The target was the RNA-binding protein Hfq from Hyphomicrobiales.

Target sequence: MAERSQHLQDVFLNTVRKQKISLTIFLVNGVKLTGIVTSFDNFCVLLRRDGHAQLVYKHAISTIMPGQPVQMFEGESSE

Starting minibinder sequence: SEAARQRGTRLTALFLLEQVVNAVDKGVAAETPQMAADAFKAAVGRLNPASRRLLREDAEDYVAELKRLVDEKGNPEYRRIYDEVANP

The predicted pose of the binder on its target:
Amino acid sequence: MAERSQHLQDVFLNTVRKQKISLTIFLVNGVKLTGIVTSFDNFCVLLRRDGHAQLVYKHAISTIMPGQPVQMFEGESSE
Amino acid sequence: SEAARQRGTRLTALFLLEQVVNAVDKGVAAETPQMAADAFKAAVGRLNPASRRLLREDAEDYVAELKRLVDEKGNPEYRRIYDEVANP
């Protein structure tokens, strides 16, 4: 279950990164961040907006929402 | 192809359901998992019957986990969200 969940998230993040789809990231403390994913690893997501980058720790994330409908695709992995 | 689009939409629906589960697990304000649930329902609505059946199978563990969490939290707003996504 956890392994499948991590794989699904990786596919999603790669999809939105390649398609440059804006995300909204809700943090557990109620903060809302918006931007485009430029990179990520197992612990962090790098979110860019207006020429500035924010490093977001995955453990602080409650929810990731795409800004538009997304069709995830297989065949590419950050690994 | 239409098959690839269906598979991609099915995976997105599953990801959004995972977002509902995680938001409820973290105990955040219900508006957040509600947004994910609404997006989930929209994605399910774009699936043909065969893809919807596959989604239903893949979603079983997530739905079961969501039920456990909703029952433990006791928040009626989370319960309503569960009712909206439990039978895709």
């Amino acid at each position: 279950m956890a392994e499948r969940s991590q794989h699904l998230q990786d596919v999603f993040l790669n999809t939105v990164r390649k398609q440059k789809i804006s995300l909204t990231i809700f943090l557990v403390n109620g903060v809302k961040l918006t931007g485009i994913v430029t990179s990520f690893d197992n612990f962090c997501v790098l979110l860019r907006r207006d020429g500035h980058a924010q490093l977001v720790y995955k453990h602080a994330i409650s929810t990731i929402m795409p800004g538009q409908p997304v069709q995830m695709f297989e065949g590419e992995s950050s690994e | 192809s239409e098959a690839a689009r269906q598979r991609g939409t099915r995976l997105t629906a599953l990801f959004l359901l995972e977002q509902v589960v995680n938001a409820v697990d973290k105990g955040v304000a219900a508006e957040t998992p509600q947004m994910a649930a609404d997006a989930f329902k929209a994605a399910v609505g774009r699936l043909n019957p065969a893809s919807r059946r596959l989604l239903r199978e893949d979603a079983e563990d997530y739905v079961a986990e969501l039920k456990r969490l909703v029952d433990e939290k006791g928040n009626p707003e989370y319960r309503r969200i569960y009712d909206e996504v439990a039978n895709p």

Nothing here was measured; every structure and every effect on binding is a computed prediction.

Round 1 changed binder threonine 32 to serine, and the predicted verdict was destabilizing for binding. Thr32, in the binder's second helix, had rested against target Phe26 and Thr63, both on strands. Serine still touched Phe26 but met Thr63 through a hydrogen bond in place of packing. Elsewhere, binder Lys26 gained a hydrogen bond to the backbone of target Ile61, and binder Asp61 came away from target Met1. The new polar contacts apparently did not make up for the packing that threonine's methyl group supplied. The starting design remained the baseline.

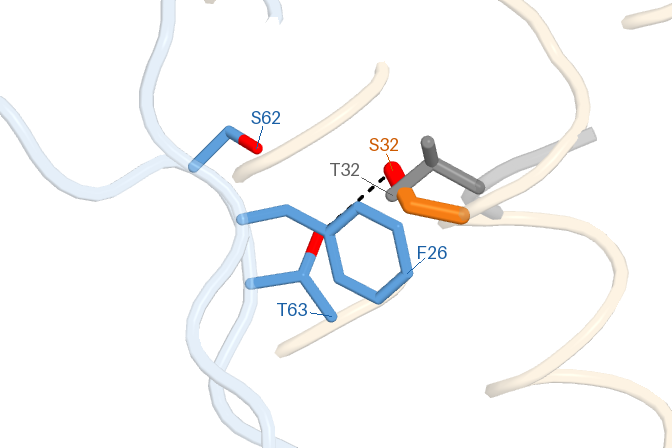
Binder threonine 32 (gray) to serine (orange), with target Phe26, Ser62 and Thr63 in blue. Only one of the repeated predictions is pictured each time, with dashes for its possible hydrogen bonds; the text counts only contacts that most of the models share.

For round 2, which combined phenylalanine 15 to glycine with alanine 23 to leucine, binding was expected to fall sharply. Both positions lay in the binder's first helix. The Phe15 ring had sat among target Leu8, Gln9, Phe12 and Met72, while Ala23 had only grazed target Ser62 and Thr63. The variant could not be placed reliably on the target. Stripping a ring from a largely hydrophobic patch was a plausible cause, but leucine might also have crowded the strand, and neither substitution was tested alone.

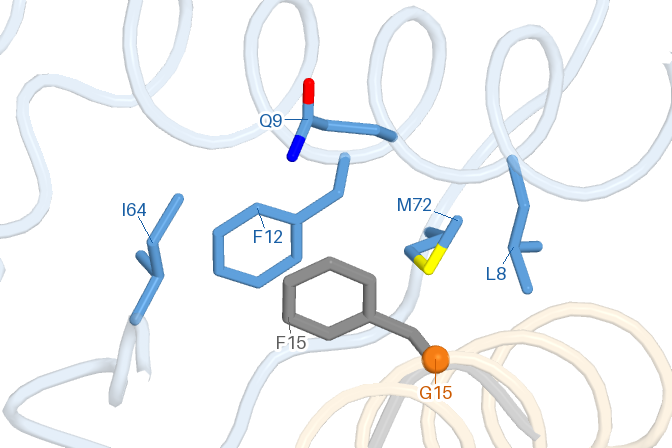
Phenylalanine 15 to glycine, laid onto the earlier design's pose, with target Leu8, Gln9, Phe12, Ile64 and Met72.

Round 3 evaluated arginine 7 to lysine, which helped predicted binding. Arg7, in the binder's first helix, had no lasting partner on the target, whereas lysine formed a salt bridge with target Glu74. Since both residues are positive, the benefit probably came from how lysine's length and shape positioned the charge. Binder Asp61 lost its packing against target Met1, but the variant still became the baseline.

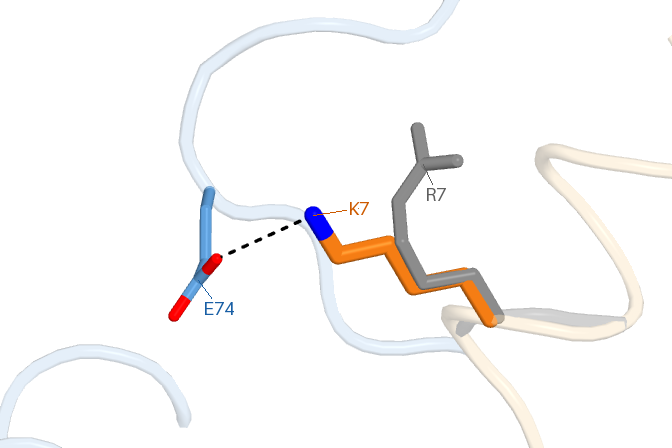
Arginine 7 to lysine, with target Glu74.

The round 4 variant, glycine 8 to tyrosine, was predicted to bind far more weakly than the baseline. Gly8, in the binder's first helix, had made a hydrogen bond from its own backbone to that of target Met72. With tyrosine there, no dependable binding arrangement emerged. Backbones that approach so closely leave little space for a side chain, so the ring probably could not be accommodated. Gly8 stayed.

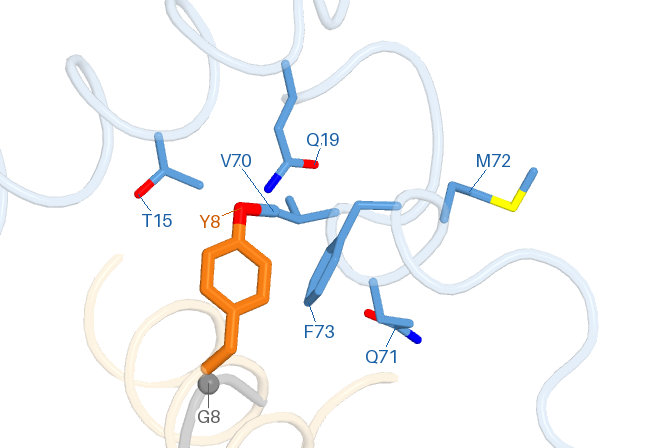
Glycine 8 to tyrosine, with target Thr15, Gln19, Val70, Gln71, Met72 and Phe73.

In round 5, threonine 32 to histidine together with aspartate 61 to leucine left the binder's modelled hold on the target much looser. In the baseline, binder Thr32 lay against target Phe26 and Thr63, and Asp61, in the binder's third helix, only brushed target Met1 and Arg4. The variant's position on the target was too uncertain to assign contacts. Histidine may have been too bulky for a site that suited threonine, although the lost charge at position 61 could also have mattered. Both substitutions were dropped.

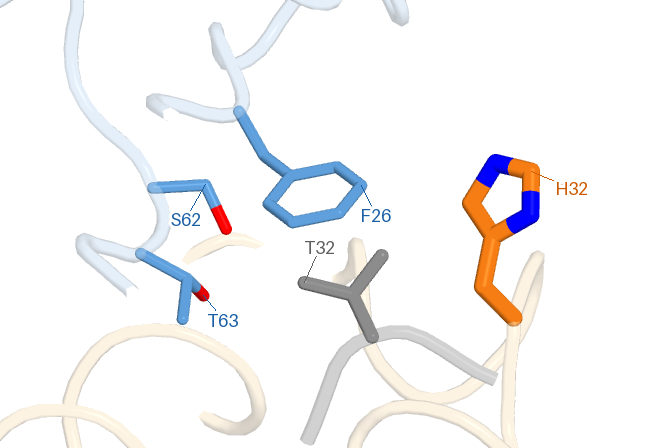
Threonine 32 to histidine, laid onto the earlier design's pose, with target Phe26, Ser62 and Thr63.

For leucine 14 to isoleucine, in round 6, the computed affinity declined steeply. Either side chain at this first-helix position packed against target Leu8, and the contact that disappeared was a backbone hydrogen bond between binder Asp58 and target Arg4. Isoleucine branches next to the backbone and may have disturbed how the binder's helices sat together, but the contacts did not explain so large a drop. Leu14 was retained.

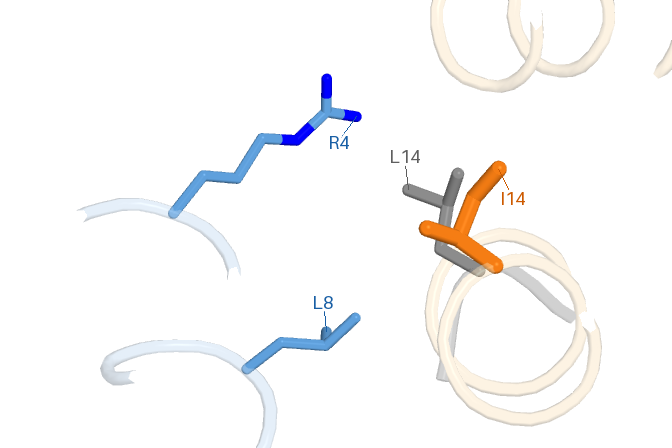
Leucine 14 to isoleucine, with target Arg4 and Leu8.

Round 7 changed threonine 12 to tyrosine, which was predicted to be stabilizing for binding. Thr12, in the binder's first helix, had hydrogen-bonded to the backbone of target Val70 and Met72 and leaned on Met72. Tyrosine gave up those bonds and spread across target Phe12, Pro66, Pro69, Val70 and Met72. This nonpolar, proline-rich surface seemed to suit a broad ring better than a small polar group. Binder Thr9 also gained a hydrogen bond to target Gln71 as binder Arg5 left it, and binder Met35 reached target Met65. Tyr12 joined Lys7 in the baseline.

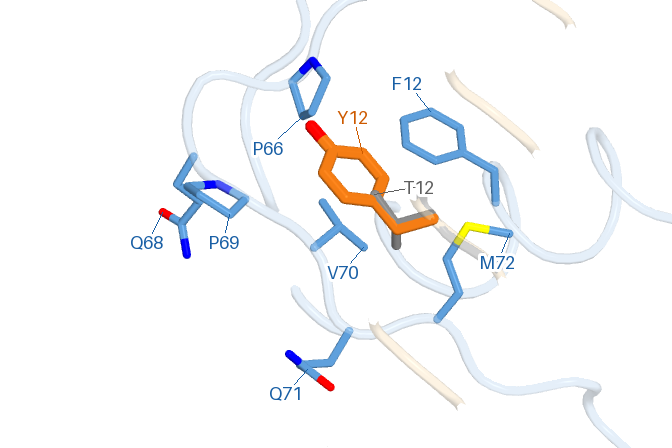
Threonine 12 to tyrosine, with target Phe12, Pro66, Gln68, Pro69, Val70, Gln71 and Met72.

For glutamine 19 to asparagine, in round 8, binding was expected to hold about level. The shorter amide did the same work from the first helix, packing against target Thr63 and hydrogen-bonding to the backbone of target Ile64. Binder Phe15 additionally touched Ile64. Either amide could evidently reach the strand, and the baseline kept Gln19.

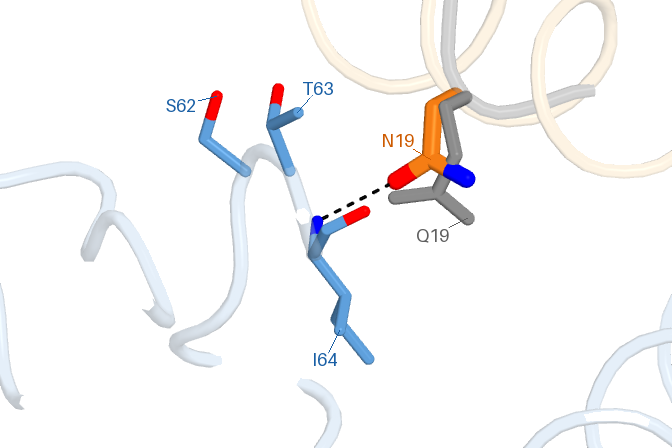
Glutamine 19 to asparagine, with target Ser62, Thr63 and Ile64.

Round 9 evaluated leucine 14 to glycine, which neither helped nor hurt predicted binding appreciably. Removing the side chain reduced the packing against target Leu8 to a glancing touch, so that contact appeared dispensable. This suggested that isoleucine's earlier penalty came from introducing an awkward shape, though the baseline had acquired Tyr12 in between. The glycine was not carried forward.

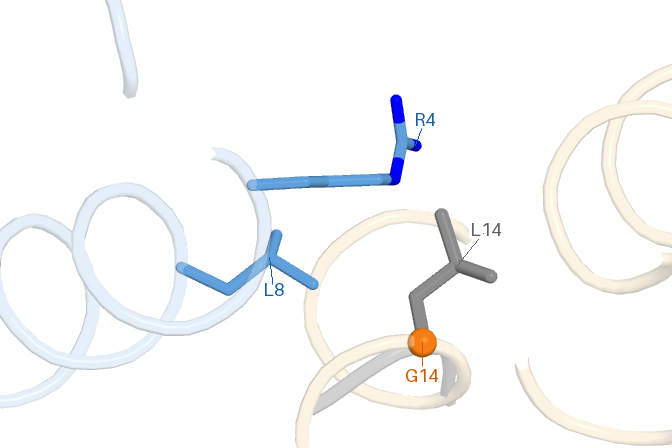
Leucine 14 to glycine, with target Arg4 and Leu8.

The round 10 variant, aspartate 58 to glutamate, was predicted to bind on par with the baseline. Asp58, in the binder's third helix, was by then only skimming target Arg4, and the longer acid found no consistent partner. Binder Arg5 returned to target Gln71 without evident benefit. Extra reach seemed to offer nothing at this edge of the interface, and Asp58 stayed.

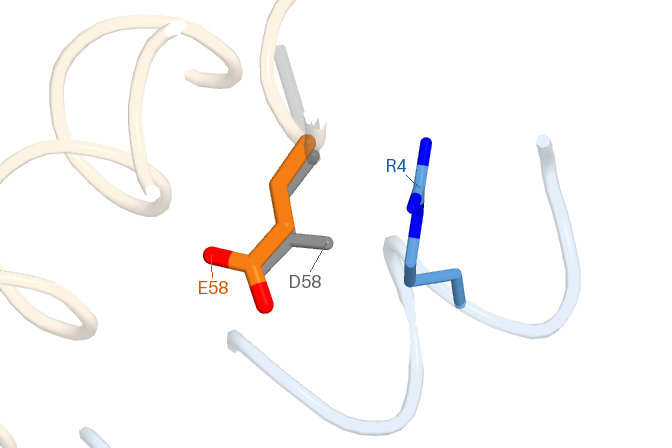
Aspartate 58 to glutamate, with target Arg4.

In round 11, alanine 42 to serine left the modelled hold on the target much as it was. Neither residue at this second-helix position engaged the target persistently, which probably explained why an added hydroxyl mattered so little. The baseline was unchanged.

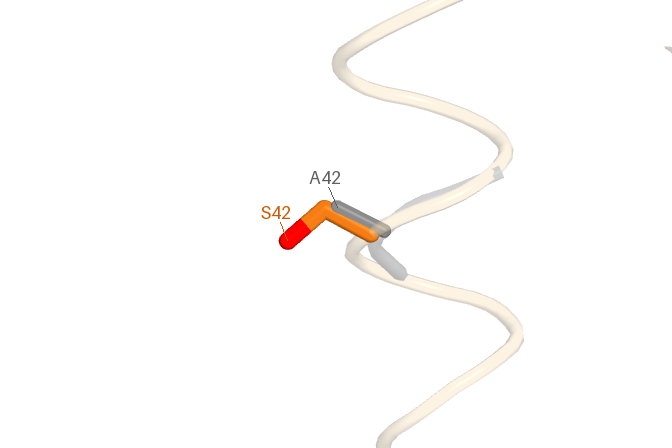
Alanine 42 to serine, with no target residue near enough to be drawn.

For round 12, pairing leucine 14 to methionine with alanine 36 to tryptophan, the computed affinity declined greatly. Binder Leu14 had lain against target Leu8, and Ala36, in the binder's second helix, had just reached target Thr63 and Met65. No trustworthy complex was obtained for the variant. Tryptophan could easily have overfilled the gap beside the target strand, but position 14 had also shown sensitivity to shape, so the cause remained unresolved. Neither substitution was kept.

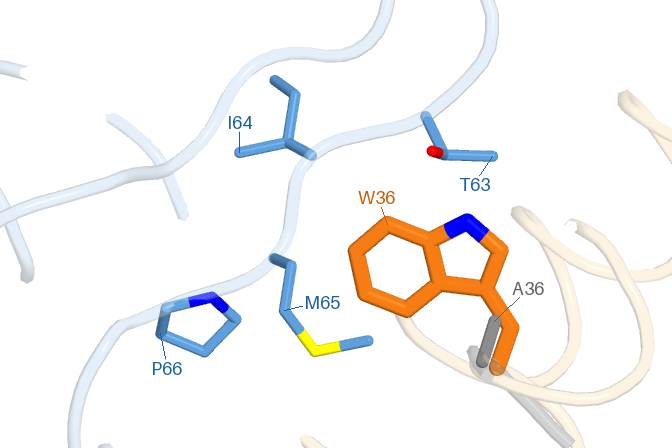
Alanine 36 to tryptophan, with target Thr63, Ile64, Met65 and Pro66.

Round 13 changed tyrosine 12 to isoleucine, and the predicted verdict was strongly destabilizing for binding. Isoleucine still met target Phe12, Val70 and Met72 but no longer covered Pro66 or Pro69, and binder Met35 lost target Met65. Taken with the threonine result, this implied that hydrophobic character alone was insufficient and that the ring's reach to the prolines mattered. Tyr12 remained.

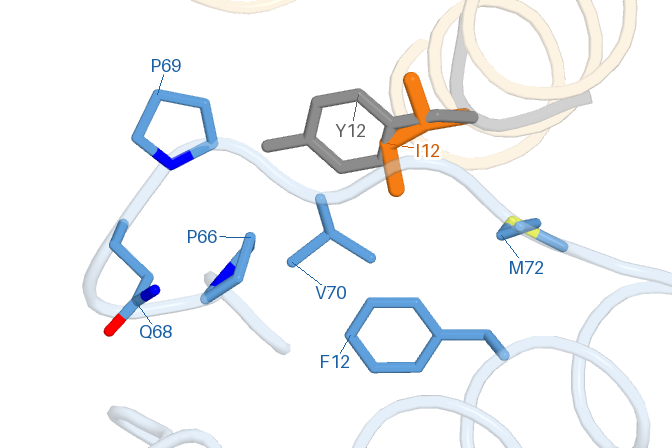
Tyrosine 12 to isoleucine, with target Phe12, Pro66, Gln68, Pro69, Val70 and Met72.

For round 14, which combined glutamate 18 to alanine with tyrosine 62 to phenylalanine, binding was expected to rise. Glu18, in the binder's first helix, had packed against target Ser5, whereas alanine only grazed Ser5 and Leu8. In the binder's third helix, Tyr62 had made marginal contact with target Arg4, Ser5 and Leu8, while phenylalanine settled onto Met1, Arg4 and Leu8. Binder Arg5 regained target Gln71 as binder Thr9 lost its hydrogen bond there, and binder Gln19 added packing against target Ile64. Shedding a charge and a hydroxyl may have let the target's N-terminal segment sit more snugly, but the credit could not be divided. Both substitutions entered the baseline.

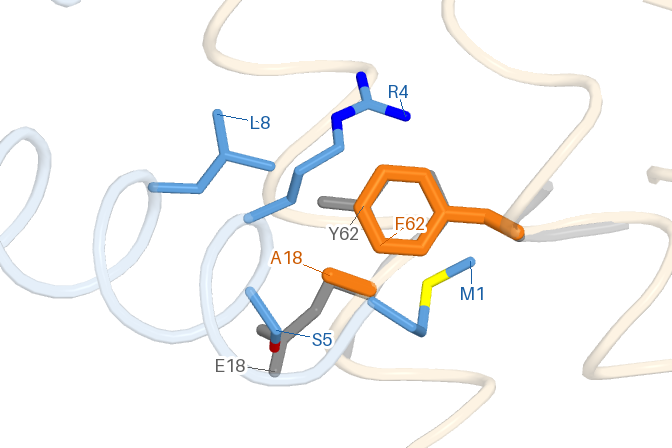
Tyrosine 62 to phenylalanine and glutamate 18 to alanine, with target Met1, Arg4, Ser5 and Leu8.

Round 15 evaluated glycine 8 to phenylalanine with methionine 35 to leucine, which together hurt predicted binding badly. Binder Phe8 touched target Thr15 and Val70, but the backbone hydrogen bond to Met72 was gone. Leu35, in the binder's second helix, kept target Phe26 and lost Met65. Along the first helix, binder Arg5, Lys7 and Leu11 parted from target Gln71, Glu74 and Met72, respectively. As with tyrosine in round 4, a ring at position 8 probably pushed the target loop away, although the leucine may have added to the cost. The baseline stood.

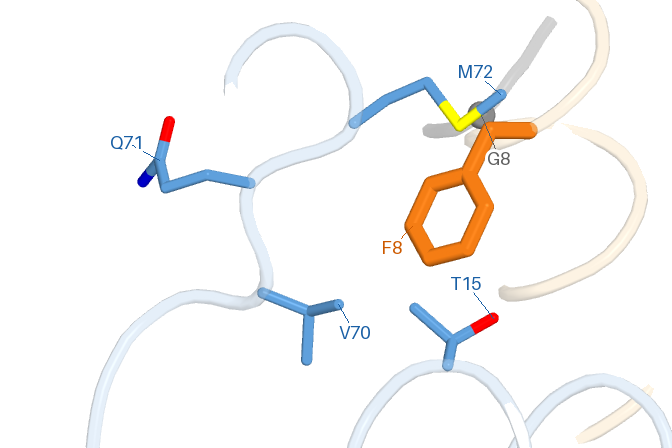
Glycine 8 to phenylalanine, with target Thr15, Val70, Gln71 and Met72.

The round 16 variant, arginine 5 to histidine, was predicted to bind about as well as the baseline. Near the start of the first helix, histidine preserved arginine's packing against target Gln71 and added a hydrogen bond to it, as did binder Thr9. Such bonds may have gained little over those the same groups could make with water. Arg5 was retained.

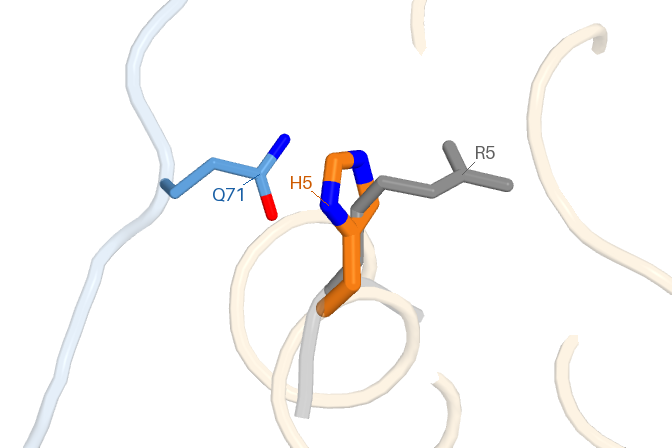
Arginine 5 to histidine, with target Gln71.

The best design overall was the baseline set in round 14, carrying arginine 7 to lysine, threonine 12 to tyrosine, glutamate 18 to alanine and tyrosine 62 to phenylalanine. It was predicted to bind far better than the starting design, and its interface was modelled with confidence.

Final sequence: SEAARQKGTRLYALFLLAQVVNAVDKGVAAETPQMAADAFKAAVGRLNPASRRLLREDAEDFVAELKRLVDEKGNPEYRRIYDEVANP

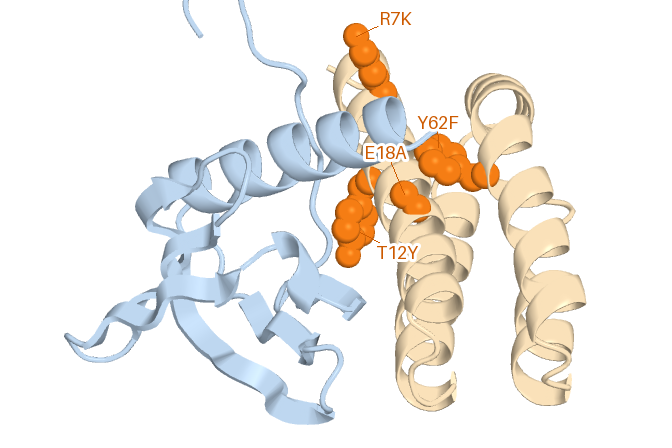
The whole final complex, with the target in pale blue, the binder in pale orange and the side chains that differ from the start as orange spheres.

Against this target, the predictions favored a binder whose first helix lay close along the loop from target Pro66 to Glu74. On the binder, that meant glycine at position 8 for the backbone bond to target Met72, lysine at 7 to pair with target Glu74, and tyrosine at 12 to span target Phe12 and the prolines. Binder Leu11 and Phe15 covered the adjoining surface around target Met72, although neither was tested alone.

Along the target's strands, the favored design used an amide of either length at binder position 19, with binder Asn22 and Lys26 making further hydrogen bonds to the target backbone. Binder Thr32, preferred over serine, and Met35 covered target Phe26. Near the target's N-terminus, the predictions favored the less polar combination of binder Ala18 and Phe62, with binder Asp61 forming a salt bridge to target Arg4.

Conservative or small changes at binder positions 5, 42 and 58 made little predicted difference, and position 14 tolerated glycine. The predictions argued against a ring at position 8 and isoleucine at 12 or 14. Less certainly, because those substitutions came in pairs, they also argued against removing the Phe15 ring or adding bulk at positions 23, 32 and 36, which faced the target's strands.